# A helical minibinder against a PKD domain-containing protein

The starting design is a 77-residue, three-helix minibinder that lies across the strands and C-terminal tail of a PKD domain-containing protein, possibly a single domain of it, from an Acidobacteriota bacterium. All structures and binding effects here are computed, not observed.

Target: MRHSWPPTGSIDSPSGNVMILAGQSVSFSGSGTDPDGAITAYSWSFPGGEPESSNVAMPGEVTYSTPGTFVATFTVSDDAGITDPTPPTRAIIVLPVPCLILCNPF

Starting design: DLKELKKKYKKVQKMLMKINGVLEVDEDDQKMVKELRKSIKEVIDATDSKTIKKELQIYYDLLTTFIEMMEEAKKKD

Co-folded model of the target and the binder:
């Protein structure tokens, strides 16, 4: 009986959770490994972002215009359709632009 | 007094405007994030403005979430 290891994704950029101002962008890059196979599919989920998703390992910049906390998820799959059971994530904390709210309040 | 409130407010503005793109977690960034939240709280507590309180509370809550995420990551080491 073959022990088939699931694929493993890794978020290479950003290297950790991040904080940005509304209207700024985060550059995403990922990679995948499979001890006994090959990665054949990539999937990003960027709730709150533009674009909201991608199917390539290096989607580049994702822009966040709405303040809030959002979680980007990177999922890889192999040719057998086995999906990373523990996809890596990054939290994106988007702060309001201060000059729209905080400028000249006095 | 109003002069001191304006000074605290300006400090918060300067700190928020220095956020430029990706702020990744390290020890210096953790200290800066915590100082920002503290400075925001000082303005919230000092102002009579419901508008300023409401808007700064948004920043405070988001920074609290970020600090909690940073602290949780440190415990996993």
């Amino acid at each position: 009986m073959r022990h088939s290891w699931p694929p493993t994704g890794s978020i290479d950029s950003p290297s950790g959770n991040v904080m940005i101002l509304a209207g700024q962008s985060v550059s995403f890059s990922g990679s995948g490994t499979d001890p006994d196979g090959a990665i054949t599919a990539y999937s990003w989920s960027f709730p709150g972002g533009e674009p909201e998703s991608s199917n390539v390992a290096m989607p580049g910049e994702v822009t966040y215009s709405t303040p809030g906390t959002f979680v980007a998820t990177f999922t890889v799959s192999d040719d057998a359709g086995i999906t990373d059971p523990t996809p890596p994530t990054r939290a994106i904390i988007v702060l309001p632009v201060p000059c729209l709210i905080l400028c000249n309040p006095f | 007094d109003l002069k001191e409130l304006k000074k605290k407010y300006k400090k918060v503005q300067k700190m928020l405007m220095k956020i430029n793109g990706v702020l990744e977690v390290d020890e210096d960034d953790q200290k800066m994030v915590k100082e920002l939240r503290k400075s925001i709280k000082e303005v919230i507590d000092a102002t009579d403005s419901k508008t300023i309180k409401k808007e700064l509370q948004i920043y405070y809550d988001l920074l609290t979430t970020f600090i909690e995420m940073m602290e949780e990551a440190k415990k996993k080491d």

Binder helix 1 follows the target's tail, with Leu2, Leu5, Lys6 and Tyr9 around target Phe106. The loop after it runs beside target residues 15 to 20. Helix 3 sets Tyr59, Leu62, Phe66 and Met69 against a largely nonpolar surface that includes target Met19, Ala91, Ile93, Leu95 and Pro96.

Each candidate is compared with the template, the best design so far, which is initially the starting design.

## The loop and its flanking helices

Given Gln13 to Leu, Leu23 to Asp, Glu24 to Val and Phe66 to Pro, the model expects essentially unaltered binding. Proline keeps only target Ile93 from the phenyl ring's broad footprint, and position 23 loses its backbone hydrogen bond to target Met19. New backbone bonds, from binder Val22 to target Met19 and binder Val24 to target Asn17, may compensate. The template stays.

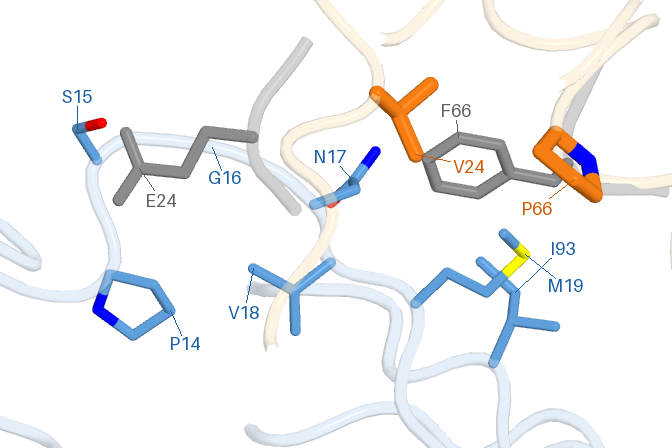
Phe66 to Pro and Glu24 to Val near target Asn17, Met19 and Ile93, with old side chains gray, new ones orange and target residues blue. These views use one predicted model apiece and draw its polar contacts as dashes; a bond that most other predictions lack is treated as absent in the text.

If the binder takes Tyr9 to Phe, Leu16 to Ile, Gly21 to Ala and Leu56 to Trp, it is predicted to bind less strongly. Lacking a hydroxyl, Phe9 cannot hydrogen-bond to the backbone of target Leu102, and Ile16 loses target Pro98. Either loss could matter, and none of the four substitutions is kept.

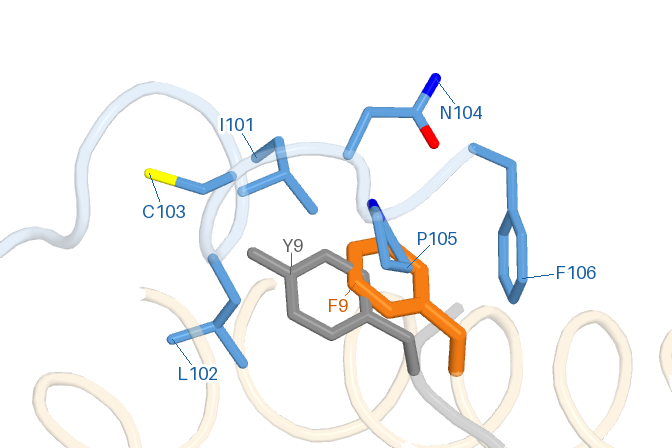
Tyr9 to Phe beside target Leu102, Pro105 and Phe106.

It seems from the model that Met69 to Thr is unfavorable to binding. The long methionine on helix 3 rests on target Ala91, which threonine only grazes. A short, polar side chain probably cannot cover this nonpolar spot, so Met69 stays.

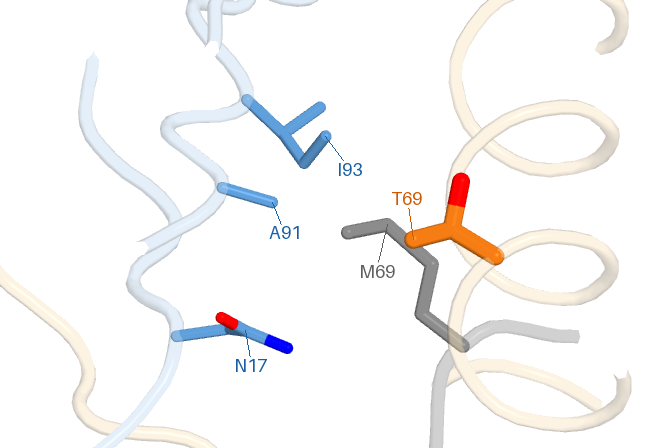
Met69 to Thr near target Asn17, Ala91 and Ile93.

The binder with Asp48 to Lys is a predicted hit comparable to the template. Neither residue makes lasting target contact from the loop before helix 3, which likely explains why reversing the charge matters so little. The template is unchanged.

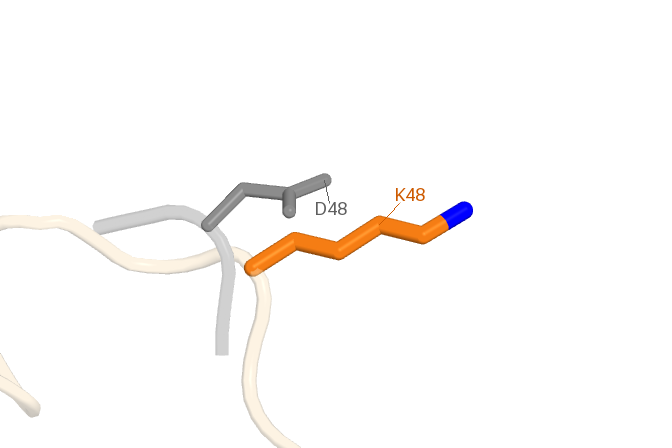
Asp48 to Lys, with no target residue close enough to be drawn.

## Contacts along the strands and tail

As for Leu2 to Phe, Leu23 to Met, Leu62 to Met and Phe66 to Leu, the binder ends up binding worse in the model. The first three keep their partners, and Met62 adds target Val94. The smaller Leu66 loses target Asn17 and Val18, but proline gives up more in a candidate that holds level, so this is an incomplete explanation. The set is dropped.

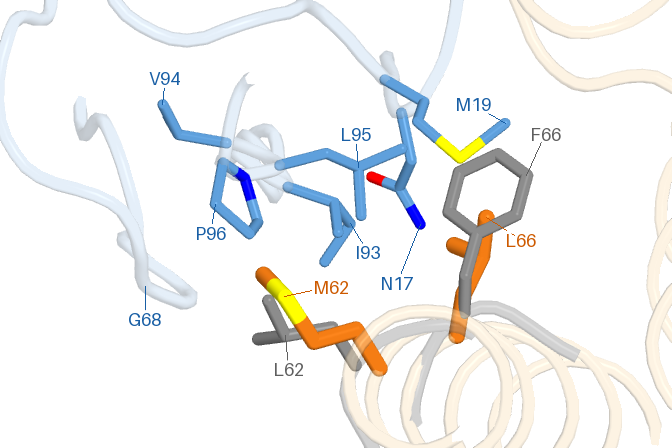
Leu62 to Met and Phe66 to Leu against target Met19, Ile93, Val94 and Leu95.

Given Tyr9 to His and Leu56 to Trp, the model expects much the same binding. Histidine, a polar ring like tyrosine, preserves the hydrogen bond to the backbone of target Leu102. It no longer packs against that leucine, but Trp56 now does, perhaps making up the difference. The template stands.

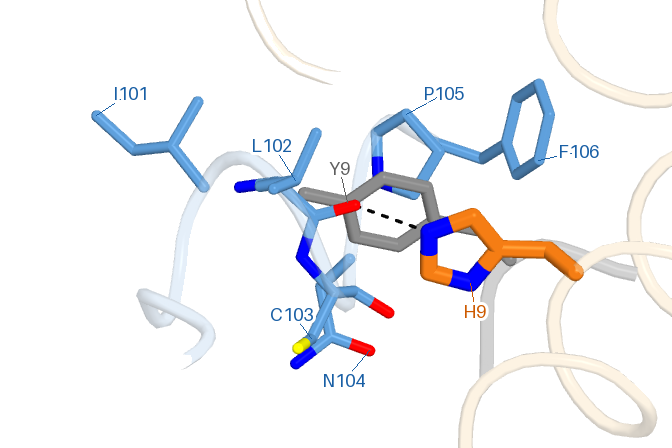
Tyr9 to His beside target Leu102, Pro105 and Phe106.

If the binder receives Met17 to Ala and Leu23 to Pro, it is predicted to bind less strongly. Binder Met17 only brushes target Pro98, so alanine gives up little. Leu23 both packs against target Met19 and shares a backbone hydrogen bond with it, while Pro23 does neither. Proline's rigid ring and missing amide hydrogen make it the likelier cause. Neither substitution is kept.

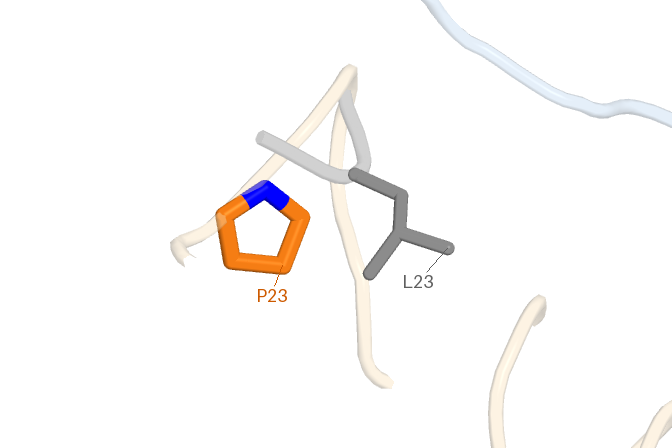
Leu23 to Pro, with the old binder laid onto the new pose and no target residue near enough to be drawn.

It seems that Gly21 to Ile, Gln30 to Leu, Asp61 to Asn and Leu62 to Lys are together highly unfavorable to predicted binding. The model cannot place this candidate reliably, so its contacts are unknown. One suspect is Lys62, which brings a charge where leucine covers target Gly68, Ile93 and Leu95. The candidate is discarded.

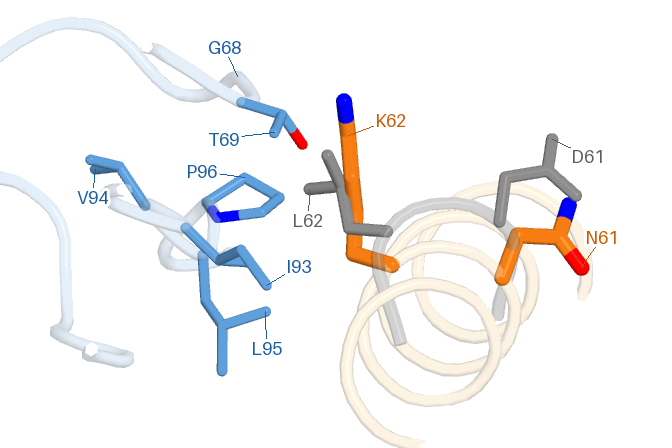
Leu62 to Lys and Asp61 to Asn near target Gly68, Ile93 and Leu95.

The binder with Glu55 to Arg and Tyr59 to Met is a far weaker predicted hit, again without a trustworthy placement. In the template, Glu55 leans on target Ile101, while Tyr59 covers target Leu95 and Pro96 and hydrogen-bonds to the latter's backbone. Methionine offers neither ring nor hydroxyl, though the charge reversal may also contribute. Both original residues stay.

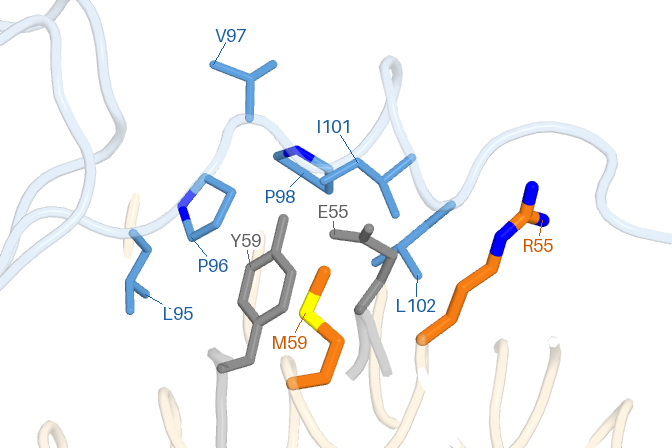
Tyr59 to Met and Glu55 to Arg near target Leu95, Pro96 and Ile101, with the variant laid onto the template's pose.

## Around the target's Met19 strand

As for Asn20 to Asp and Val33 to Leu, the binder ends up with better predicted binding. Position 20 only skims target Gln24 either way. On helix 2, the longer leucine packs against target Met19, which valine hardly reaches. That added nonpolar contact is a plausible cause, although neither substitution is tested alone. This candidate becomes the template.

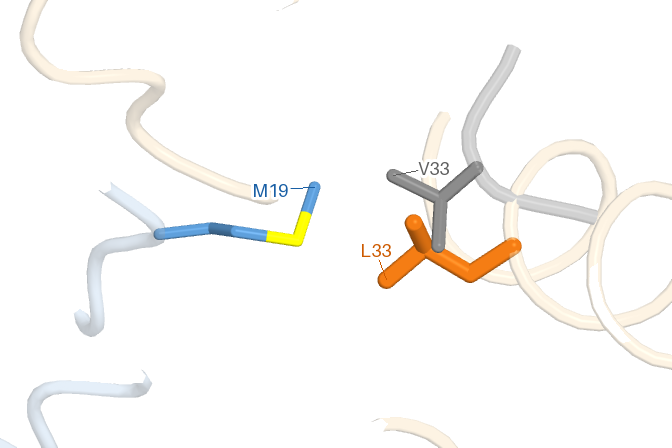
Val33 to Leu beside target Met19.

Given Leu16 to Lys, Ile19 to Val, Glu24 to Arg and Ile52 to Leu, the model expects sharply diminished binding and finds no dependable arrangement. Lys16 puts a charge where leucine meets target Pro98, Val19 shortens a side chain touching target Met19 and Leu21, and Arg24 replaces a hydrogen-bonding partner of target Ser15. Their effects cannot be separated, and the template stays.

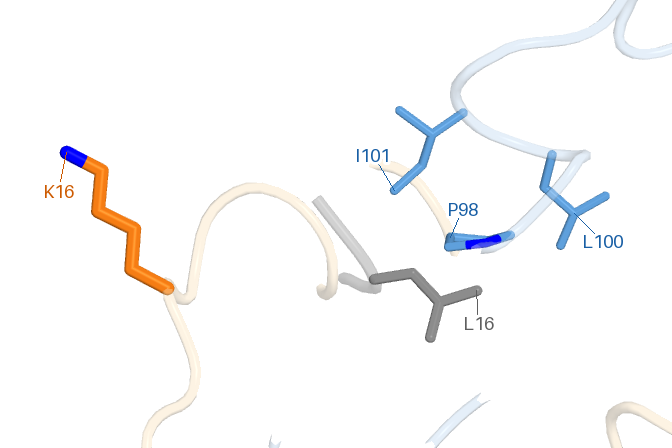
Leu16 to Lys near target Pro98, Leu100 and Ile101, with the variant laid onto the template's pose.

If the binder takes Leu16 to Ile and Leu33 to Met, it is predicted to bind less strongly. Ile16 still meets target Pro98 and Met33 still meets target Met19, so the contacts do not explain the decline. Both leucines are retained.

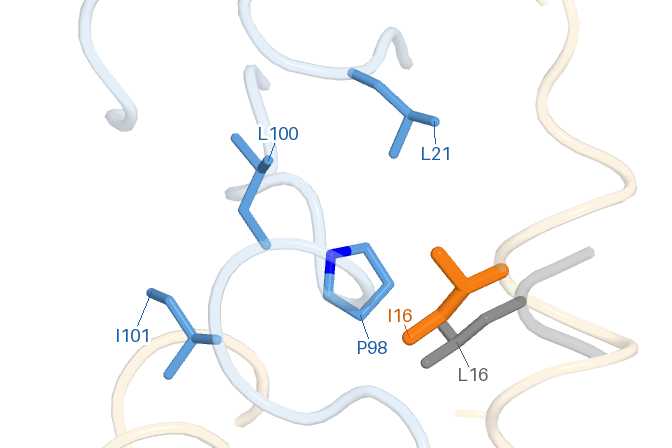
Leu16 to Ile near target Leu21 and Pro98.

It seems that Gly21 to Leu, placed in the template, is highly favorable to predicted binding. Glycine has no side chain and hardly engages the target, whereas leucine settles onto target Val18, Ile20 and Val26. The surrounding loop also gains backbone hydrogen bonds, from binder Ile19 to target Gln24 and binder Glu24 to target Asn17, although Glu24 loses a bond to target Ser15.

Leucine probably covers an exposed hydrophobic patch and steadies the loop. The earlier Ala and Ile candidates carry other substitutions, so they do not show whether those residues could do likewise. This is the new template.

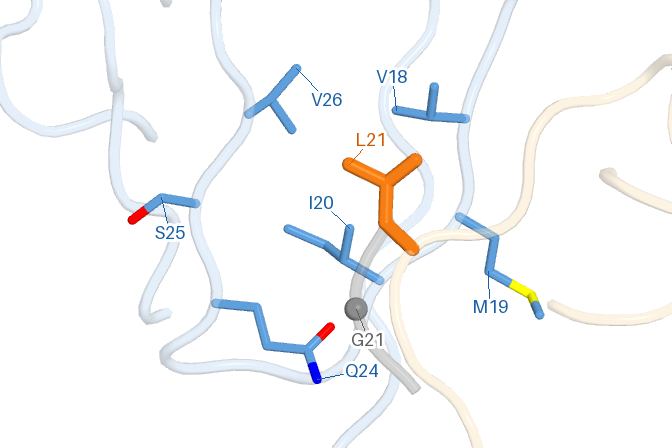
Gly21 to Leu among target Val18, Ile20 and Val26.

The binder with Ile19 to Leu and Leu21 to Phe is a much weaker predicted hit. Phe21 finds no stable contact with the patch, Leu19 keeps only target Met19, and binder Glu24 loses its bonds to target Asn17. The ring may fit poorly, or the altered branching at 19 may shift the loop. Neither is adopted.

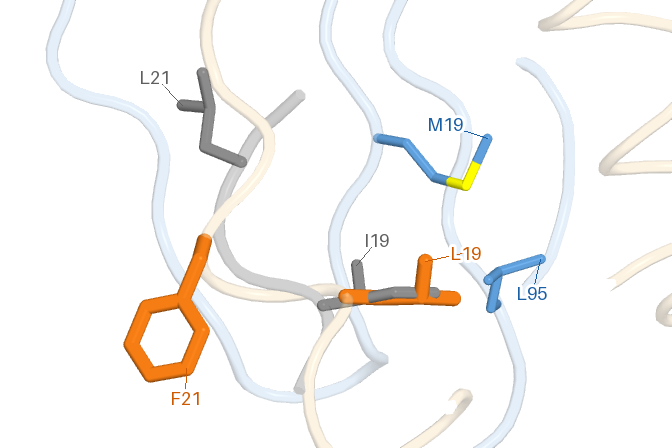
Leu21 to Phe and Ile19 to Leu with target Met19 and Leu95, the old binder laid onto the new pose.

## The loop's edge and helix 3

As for Met17 to Ala, Leu23 to Asn, Val25 to Ser and Thr51 to Met, the binder ends up binding better in the model. Asn23 trades packing against target Val18 for a hydrogen bond to target Ser15, and its amide plausibly suits this polar edge. Ala17 keeps target Leu100 but loses Pro98, while positions 25 and 51 make no lasting contact. No single substitution can be credited, and all four enter the template.

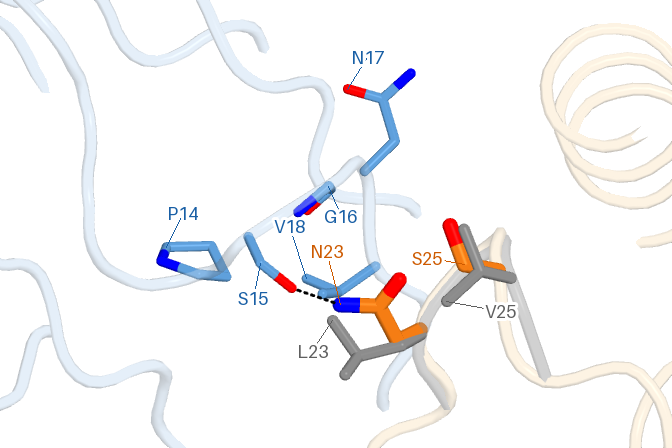
Leu23 to Asn and Val25 to Ser near target Ser15, Asn17 and Val18.

Given Ile52 to Asp and Tyr59 to Trp, the model expects greatly diminished binding. Charged Asp52 abandons the isoleucine's nonpolar partners, target Pro105 and Phe106. Trp59 reaches further, to target Leu21 and Pro98, but loses the hydrogen bond to the backbone of target Val97. Binder Gln13 also lets go of target Cys99. The wider ring contact apparently cannot offset these losses, and the template stays.

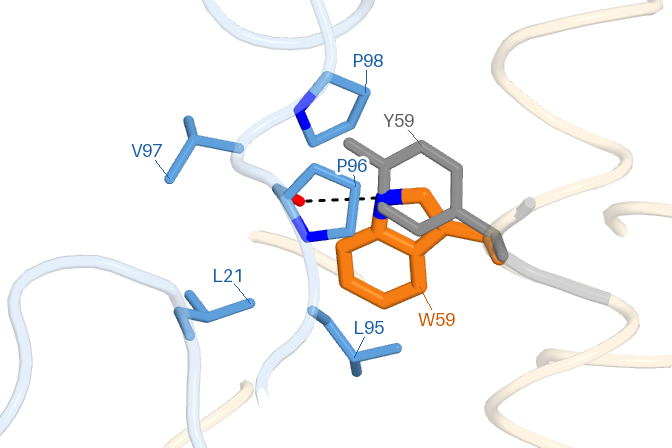
Tyr59 to Trp near target Leu95, Pro96, Val97 and Pro98.

## What this target wants from a binder

The best design carries Met17 to Ala, Asn20 to Asp, Gly21 to Leu, Leu23 to Asn, Val25 to Ser, Val33 to Leu and Thr51 to Met. Its modelled interface is confident, and its predicted binding is far better than the starting design's.

Final design: DLKELKKKYKKVQKMLAKIDLVNESDEDDQKMLKELRKSIKEVIDATDSKMIKKELQIYYDLLTTFIEMMEEAKKKD

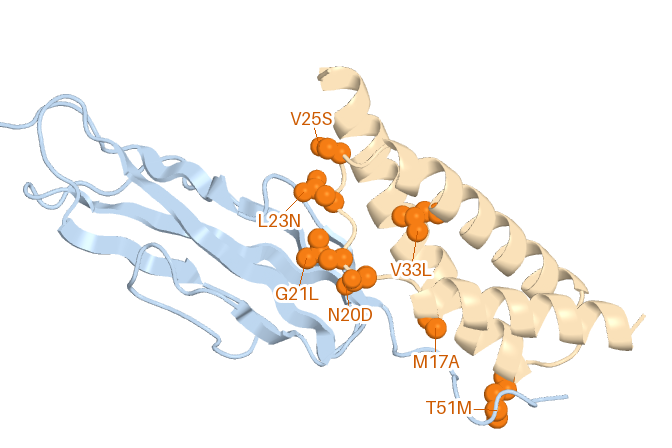
The whole final complex, with the target pale blue, the binder pale orange and side chains that differ from the start as orange spheres.

The predictions most clearly favor leucine at binder position 21, covering target Val18, Ile20 and Val26, in a loop whose backbone pairs with target Asn17 and Met19. They also favor a long nonpolar side chain at 69, over target Ala91.

With less certainty, because the evidence comes from grouped substitutions, they favor Ile19 and Leu33 against target Met19, Asn23 beside target Ser15, and Leu16 on target Pro98. On helix 3, Tyr59 supplies both packing and hydrogen bonds, while nonpolar Leu62 and Phe66 cover target Ile93. Binder Tyr9 and Ile52 hold target Pro105 and Phe106.

The predictions argue against threonine at 69 and, more tentatively, against charges at the nonpolar contacts 16, 52 and 62, proline at 23, phenylalanine at 21, and replacing Tyr59.